# Side-chain substitutions in a minibinder against an ApaG domain protein

The target is an ApaG domain protein from Gammaproteobacteria.

Target sequence: MPADMPLAIEVVTQYIEEQSEPSKGRYLFHYSLSLTNVSHHTLTLKRRNWQITDGNGEQMQVEGAGVVGETPTLVPGQTFRYTSSVVLATPLGSMTGYYTLEGDHGALKAAIPRFQLSVPGALH

Starting binder sequence: MPPITDEEAEEIARSYLRRHGITEDVEIKIIYSDPDSPDPYLLGPMRYDPDGKKLVVELNRARRRR

Backbone model:
Amino acid sequence: MPADMPLAIEVVTQYIEEQSEPSKGRYLFHYSLSLTNVSHHTLTLKRRNWQITDGNGEQMQVEGAGVVGETPTLVPGQTFRYTSSVVLATPLGSMTGYYTLEGDHGALKAAIPRFQLSVPGALH
Amino acid sequence: MPPITDEEAEEIARSYLRRHGITEDVEIKIIYSDPDSPDPYLLGPMRYDPDGKKLVVELNRARRRR
Repeated sequence: MPADMPLAIEVVTQYIEEQSEPSKGRYLFHYSLSLTNVSHHTLTLKRRNWQITDGNGEQMQVEGAGVVGETPTLVPGQTFRYTSSVVLATPLGSMTGYYTLEGDHGALKAAIPRFQLSVPGALH
Repeated sequence: MPPITDEEAEEIARSYLRRHGITEDVEIKIIYSDPDSPDPYLLGPMRYDPDGKKLVVELNRARRRR
């Protein structure tokens, strides 16, 4: 088997009704990430890459160095947490992507499992 | 996905602070994931900076994917 995922990634999403305007096609979500180094190496978060898909199937790619101006370094077992936001034009969408990391023996990628963004009740 | 203005991002950031019970004066600092690139930018990550009493908001440079 190839090497297992170097990060355990947990994502919690939240629809932010008070900052959304469905009549104008504005649906705001927060997503909160917990990234735990489950490898035996010191890892540095170098880049993030996201694919955002809305309910119309339109896709945008987001890429950036670090997170909010930081490139955090995680020793084995350490967790880094942050919250991010996304505005969709539709009440449903999804996100996936990966982090690019630097480990003790070179570059690594950590896949972010696809997760859904949904206004409560949108599937009814 | 709609691009975001700095003013809209600040409004969302202040709502975030209120939801988390942060009532003190906090500076909103907007940064850009690729500051030399033109629009569009999308809303992105936020993180409270405890040293400076500020919330850093990063706007994501976005590209349409084929």

Every structure here is predicted, and every binding outcome is computed from those structures rather than measured.

## Step 1: P45Y

With P45Y applied, predicted binding is greatly reduced. In the starting design, which serves as the first template, binder loop residue P45 nestles against target V67, V68, Y82 and S84. The tyrosine variant cannot be placed reliably on the target. Its large ring may not fit, or the loop may need proline's constrained backbone. P45 stays.

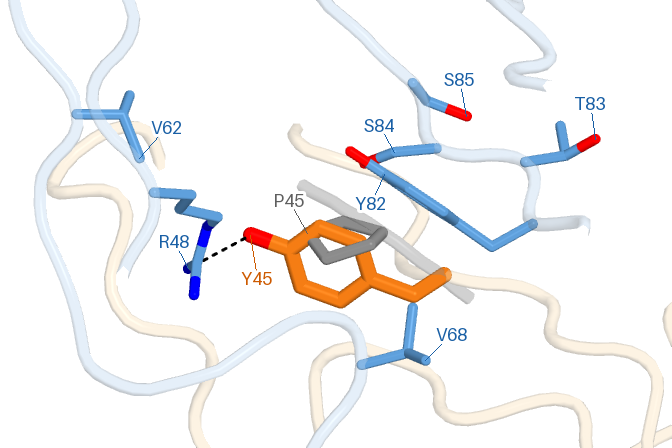
Binder P45Y near target V68, Y82 and S84, with the old side chain gray, the new one orange and target residues blue. Dashes in these pictures mark polar contacts in a single prediction; the text goes by what most predictions agree on, which may be fewer bonds.

## Step 2: Y16V+E58L

For Y16V+E58L, the computed verdict is a large loss. Y16, in the binder's first helix, rests against target H30. Binder E58, in the third strand, forms a salt bridge with target R48, touches target V68 and hydrogen-bonds to its backbone. Leucine can make neither polar interaction, and valine is much smaller than tyrosine. No dependable binding mode emerges, and this step cannot divide the blame. Neither substitution is kept.

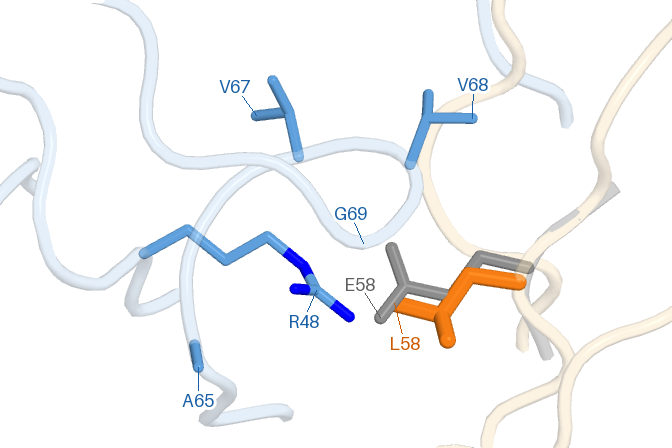
Binder E58L near target R48, V67 and V68.

## Step 3: L43M

Once L43M is in place, the binder is predicted to hold the target more tightly. Binder loop residue L43 touches target S85 and V87, whereas methionine touches only S85. Binder R65 also loses a hydrogen bond to target Q61. The contacts do not explain the gain, though a flexible, unbranched side chain may settle more easily here. L43M joins the template.

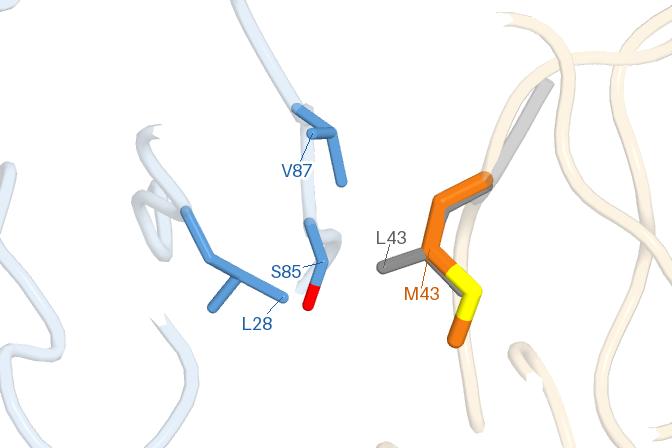
Binder L43M near target L28, S85 and V87.

## Step 4: I12F

On this prediction, I12F would make binding much weaker. I12, in the binder's first helix, lies against target L28. Phenylalanine keeps that contact, reaches target Q19 and V87, and comes with a backbone hydrogen bond to Q19. The added contacts do not account for the loss; perhaps the bulky ring disturbs the seating of the helix. I12 is retained.

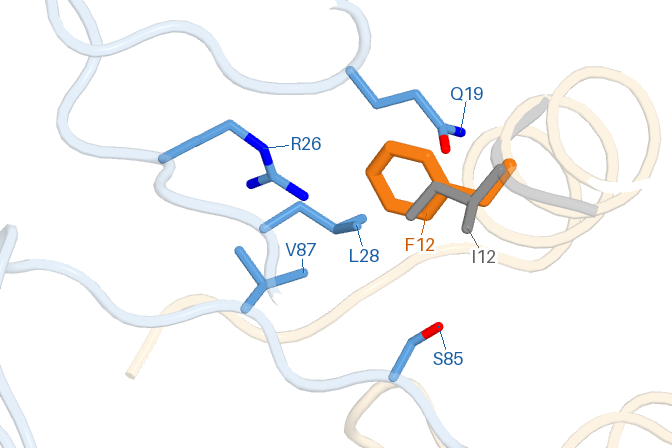
Binder I12F near target Q19, L28 and V87.

## Step 5: E11R

With E11R, the template is expected to be outperformed as a binder. E11, on the same binder helix, only grazes target loop residue Q19, while arginine makes a hydrogen bond to it. Greater reach and the ability to donate hydrogen bonds plausibly suit this polar loop. E11R is carried forward.

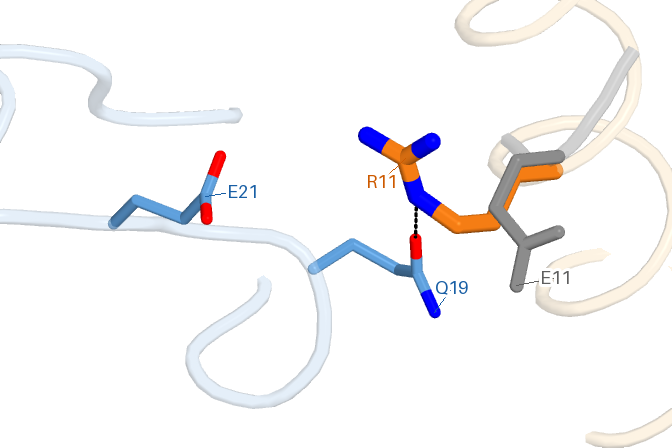
Binder E11R near target Q19 and E21.

## Step 6: E58D

The modelled effect of E58D is strongly unfavorable for binding. Binder E58 links target R48 to the backbone of target V68, and with aspartate the position of the binder becomes uncertain. The charge is unchanged, but the side chain is one methylene shorter, which suggests that reach matters as well. The template keeps E58.

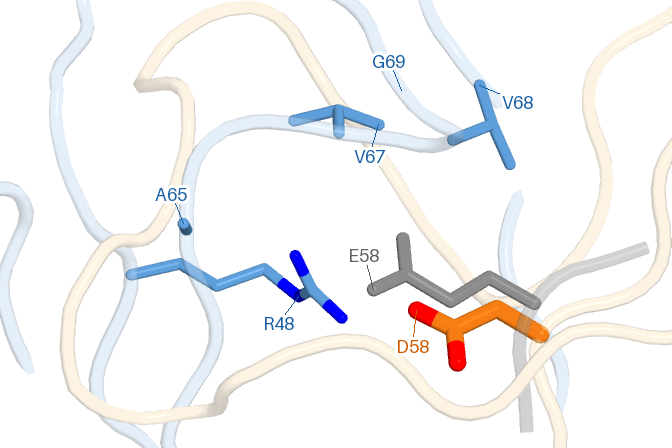
Binder E58D, laid onto the earlier design's pose, near target R48 and V68.

## Step 7: R19I

With R19I applied, predicted binding is reduced. In the binder's first helix, R19 hydrogen-bonds to target Q14, leans on I16 and forms a salt bridge with E18. Isoleucine preserves only the I16 contact, and binder P45 trades target S84 for R48. The loss probably reflects the missing polar interactions, which a hydrocarbon side chain cannot supply. R19 stays.

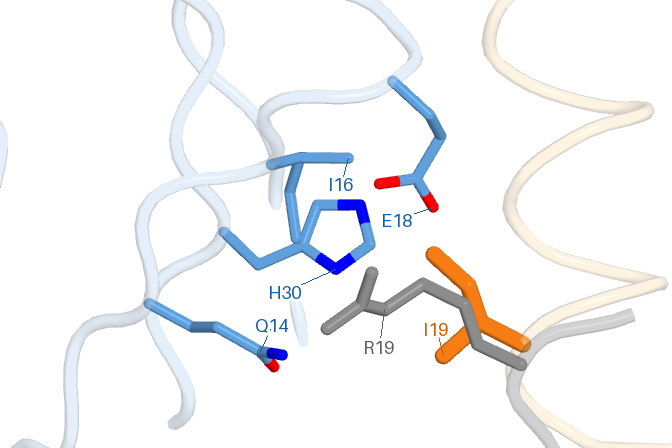
Binder R19I near target Q14, I16 and E18.

## Step 8: R66K

For R66K, the computed verdict is roughly neutral. Neither arginine nor lysine at the binder's C-terminus engages the target consistently, although binder P45 picks up a contact with target R48. Exchanging positive side chains at a loose end appears to matter little. The template is unchanged.

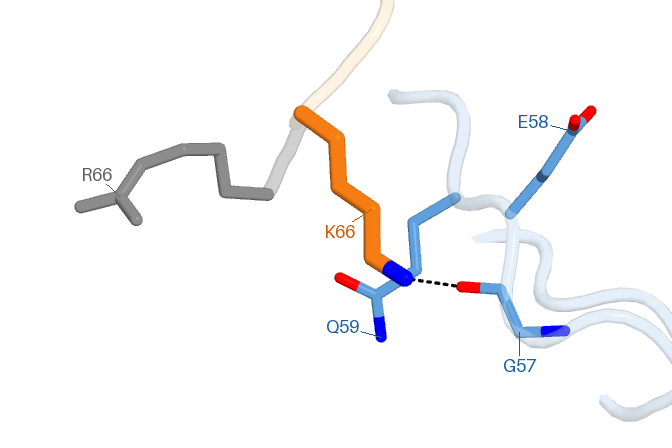
Binder R66K near target G57, E58 and Q59.

## Step 9: V56G

Once V56G is in place, the binder is predicted to hold the target far more loosely. V56, in the binder's third strand, presses against target V68. The glycine variant has no well-defined placement. Removing the side chain likely leaves a gap beside V68, and glycine's flexibility may also destabilize the strand. The substitution is dropped.

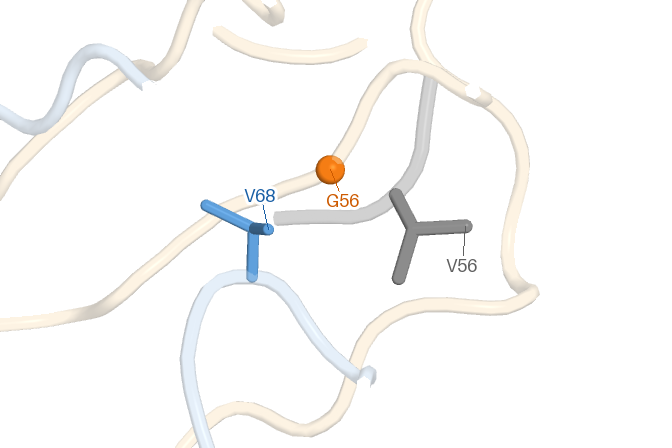
Binder V56G near target V68.

## Step 10: P45L

On this prediction, P45L would make binding much weaker. Binder P45 sits among target V67, V68, Y82 and S84, and leucine, like tyrosine, leaves the complex unresolved. Hydrophobic character alone seems insufficient, pointing to a need for proline's compact ring or its restraint on the loop. P45 remains.

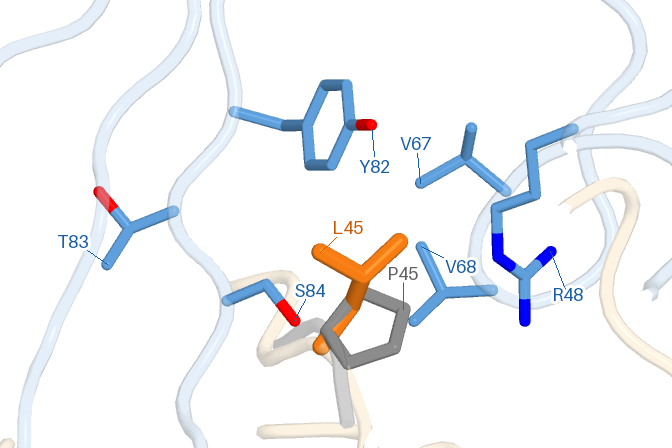
Binder P45L, laid onto the earlier design's pose, near target V67, V68, Y82 and S84.

## Step 11: E8Q

With E8Q, the template is expected to remain the better binder. E8, in the binder's first helix, forms a salt bridge with target R26. Glutamine scarcely reaches that arginine, while binder P45 gains a contact with target R48. Because glutamine is similar in size but neutral, the missing charge is the likely cause. E8 is retained.

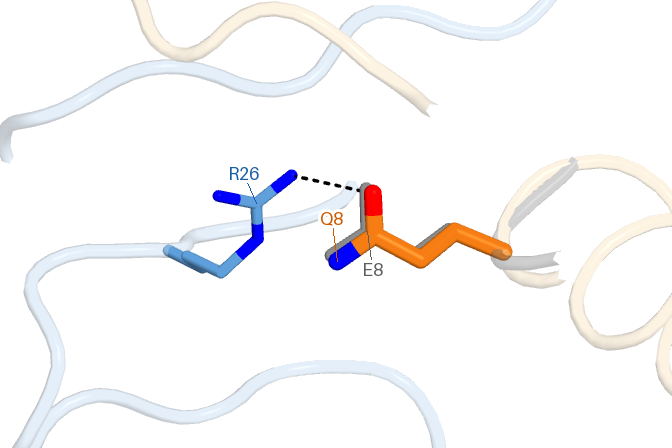
Binder E8Q near target R26.

## Step 12: Y16V

The modelled effect of Y16V alone is unfavorable for binding. Binder Y16 now lies across target H30 and T83, whereas valine only brushes H30. Binder A62 gains a contact with target M60, and binder R19 loses one with target I16. The aromatic ring probably covers a surface that valine cannot span. This loss is milder than in step 2, suggesting that E58L contributed there, although the template has since changed. Y16 stays.

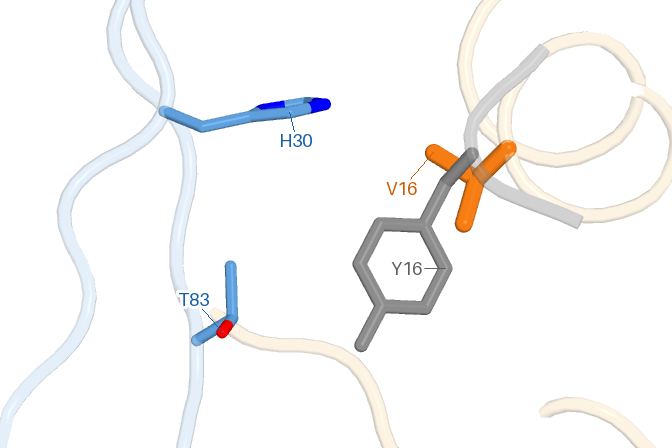
Binder Y16V near target H30 and T83.

## Step 13: R47V

With R47V applied, predicted binding is enhanced. R47, in the binder's second strand, touches target V68 and forms a salt bridge with target E70. Valine keeps only the V68 contact. Nearby, binder P45 exchanges target V68 for R48, and binder M46 meets target H30. A compact, strand-favoring hydrophobic residue may suit this site well enough to outweigh the lost salt bridge. R47V enters the template.

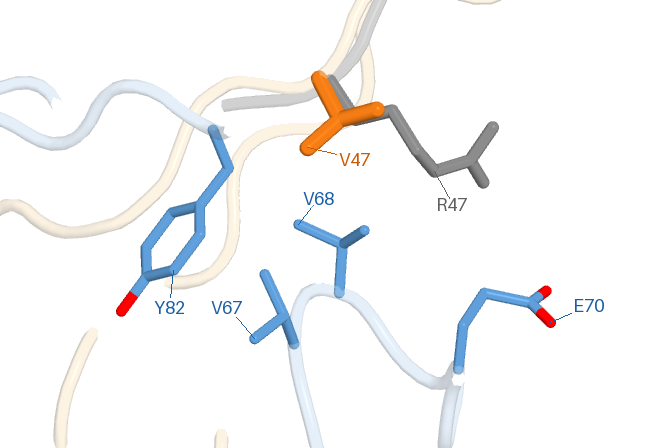
Binder R47V near target V68 and E70.

## Step 14: S15G+V56T

For S15G+V56T, the computed verdict is a gain. Binder helix residue S15 rests on target Q19, while glycine only skims E18 and Q19. Binder T56, branched and similar in size to valine, preserves the contact with target V68.

Binder R11 gains a backbone hydrogen bond with target Q19, and binder R19 adds a hydrogen bond to Q19 and packing against E18. Binder P2 loses target V87 and A89, and binder M46 loses target H30. Glycine may let the helix settle closer to the target loop, but neither substitution is tested alone, so the credit belongs to the pair. Both are carried forward.

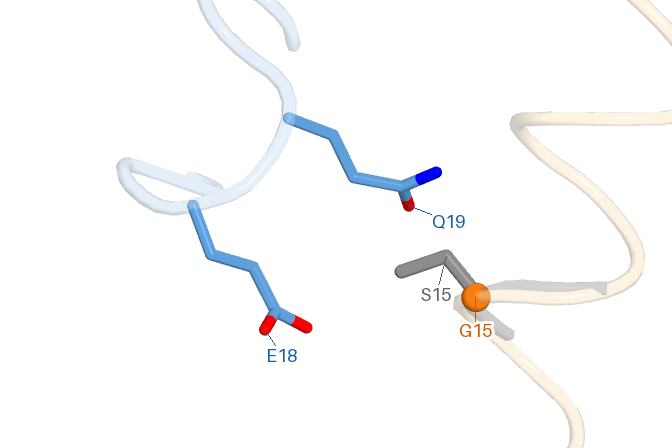
Binder S15G near target E18 and Q19.

## Step 15: E58H

Once E58H is in place, the binder is predicted to hold the target far more loosely. Like binder E58, histidine touches target V68 and hydrogen-bonds to its backbone, but the salt bridge to target R48 disappears. Binder I31 and T56 lose V68, and binder G44 loses its backbone bond to target S85, while binder P2 gains target R26 and V87. Together with the aspartate result, this suggests that both glutamate's charge and its length are needed. E58 stays.

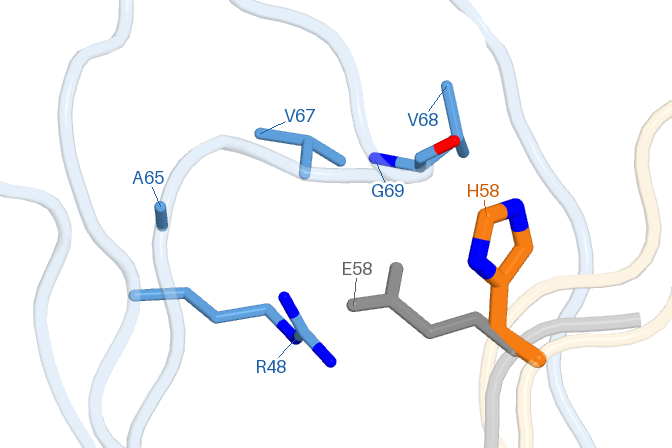
Binder E58H near target R48 and V68.

## Step 16: P45S+V47D

On this prediction, P45S+V47D would make binding much weaker. Binder P45 contacts target R48, V67, Y82 and S84, and binder V47 contacts target V68. The variant finds no convincing orientation on the target. Serine removes proline's restraint, while aspartate would bring a negative charge near hydrophobic V68 and acidic E70 of the target. Either could be responsible, and neither is kept.

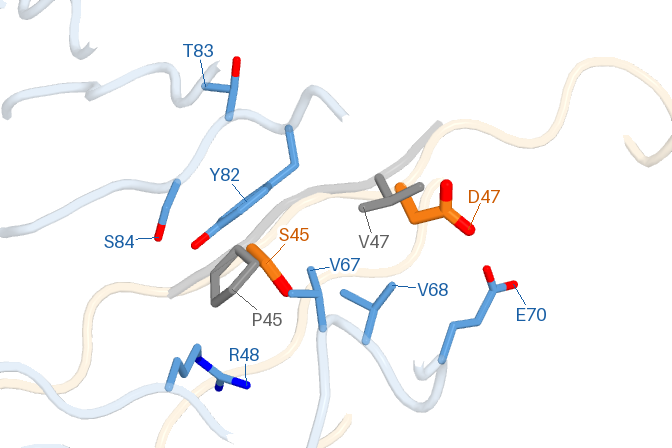
Binder P45S+V47D, laid onto the earlier design's pose, near target V68, E70, Y82 and S84.

## What the predictions favor

The best design is the template from step 14, carrying E11R+S15G+L43M+R47V+V56T. It is predicted to bind far better than the starting design, with a confidently modelled interface.

Final binder sequence: MPPITDEEAERIARGYLRRHGITEDVEIKIIYSDPDSPDPYLMGPMVYDPDGKKLTVELNRARRRR

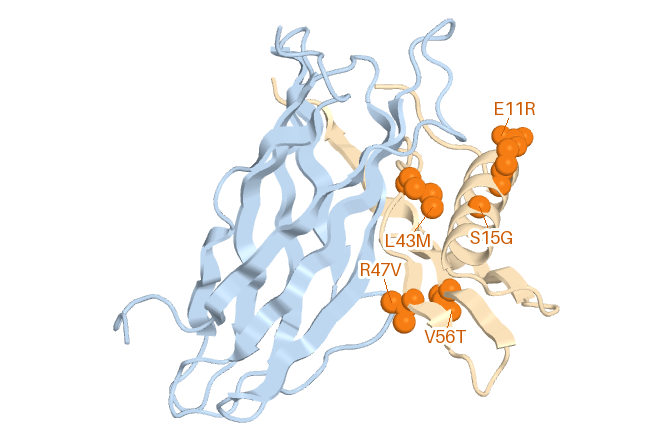
The final complex, with the target pale blue, the binder pale orange and side chains that differ from the start as orange spheres.

Around target R48 and V68, the predictions favor glutamate at binder position 58, proline at 45, and compact side chains such as valine at 47 and threonine or valine at 56. Backbone hydrogen bonds tie binder G44 and M46 to target S85 and T83, and methionine is preferred to leucine at binder position 43. Binder R63 and R65 pair with the backbone of target Q61 and Q59, though neither position is varied.

Along the binder helix, the predictions favor an acid at 8 for target R26, isoleucine at 12 for target L28, and tyrosine at 16 for target H30 and T83. Arginines at binder positions 11 and 19 serve the target's E18–Q19 loop. Glycine at binder position 15 is supported only alongside V56T.

The predictions argue against replacing binder P45, shortening or neutralizing binder E58, removing the side chain at 56, or enlarging 12 to phenylalanine. They also disfavor giving up the charges at 8 and 19 or the aromatic ring at 16. Throughout, fit appears to matter more than the number of contacts.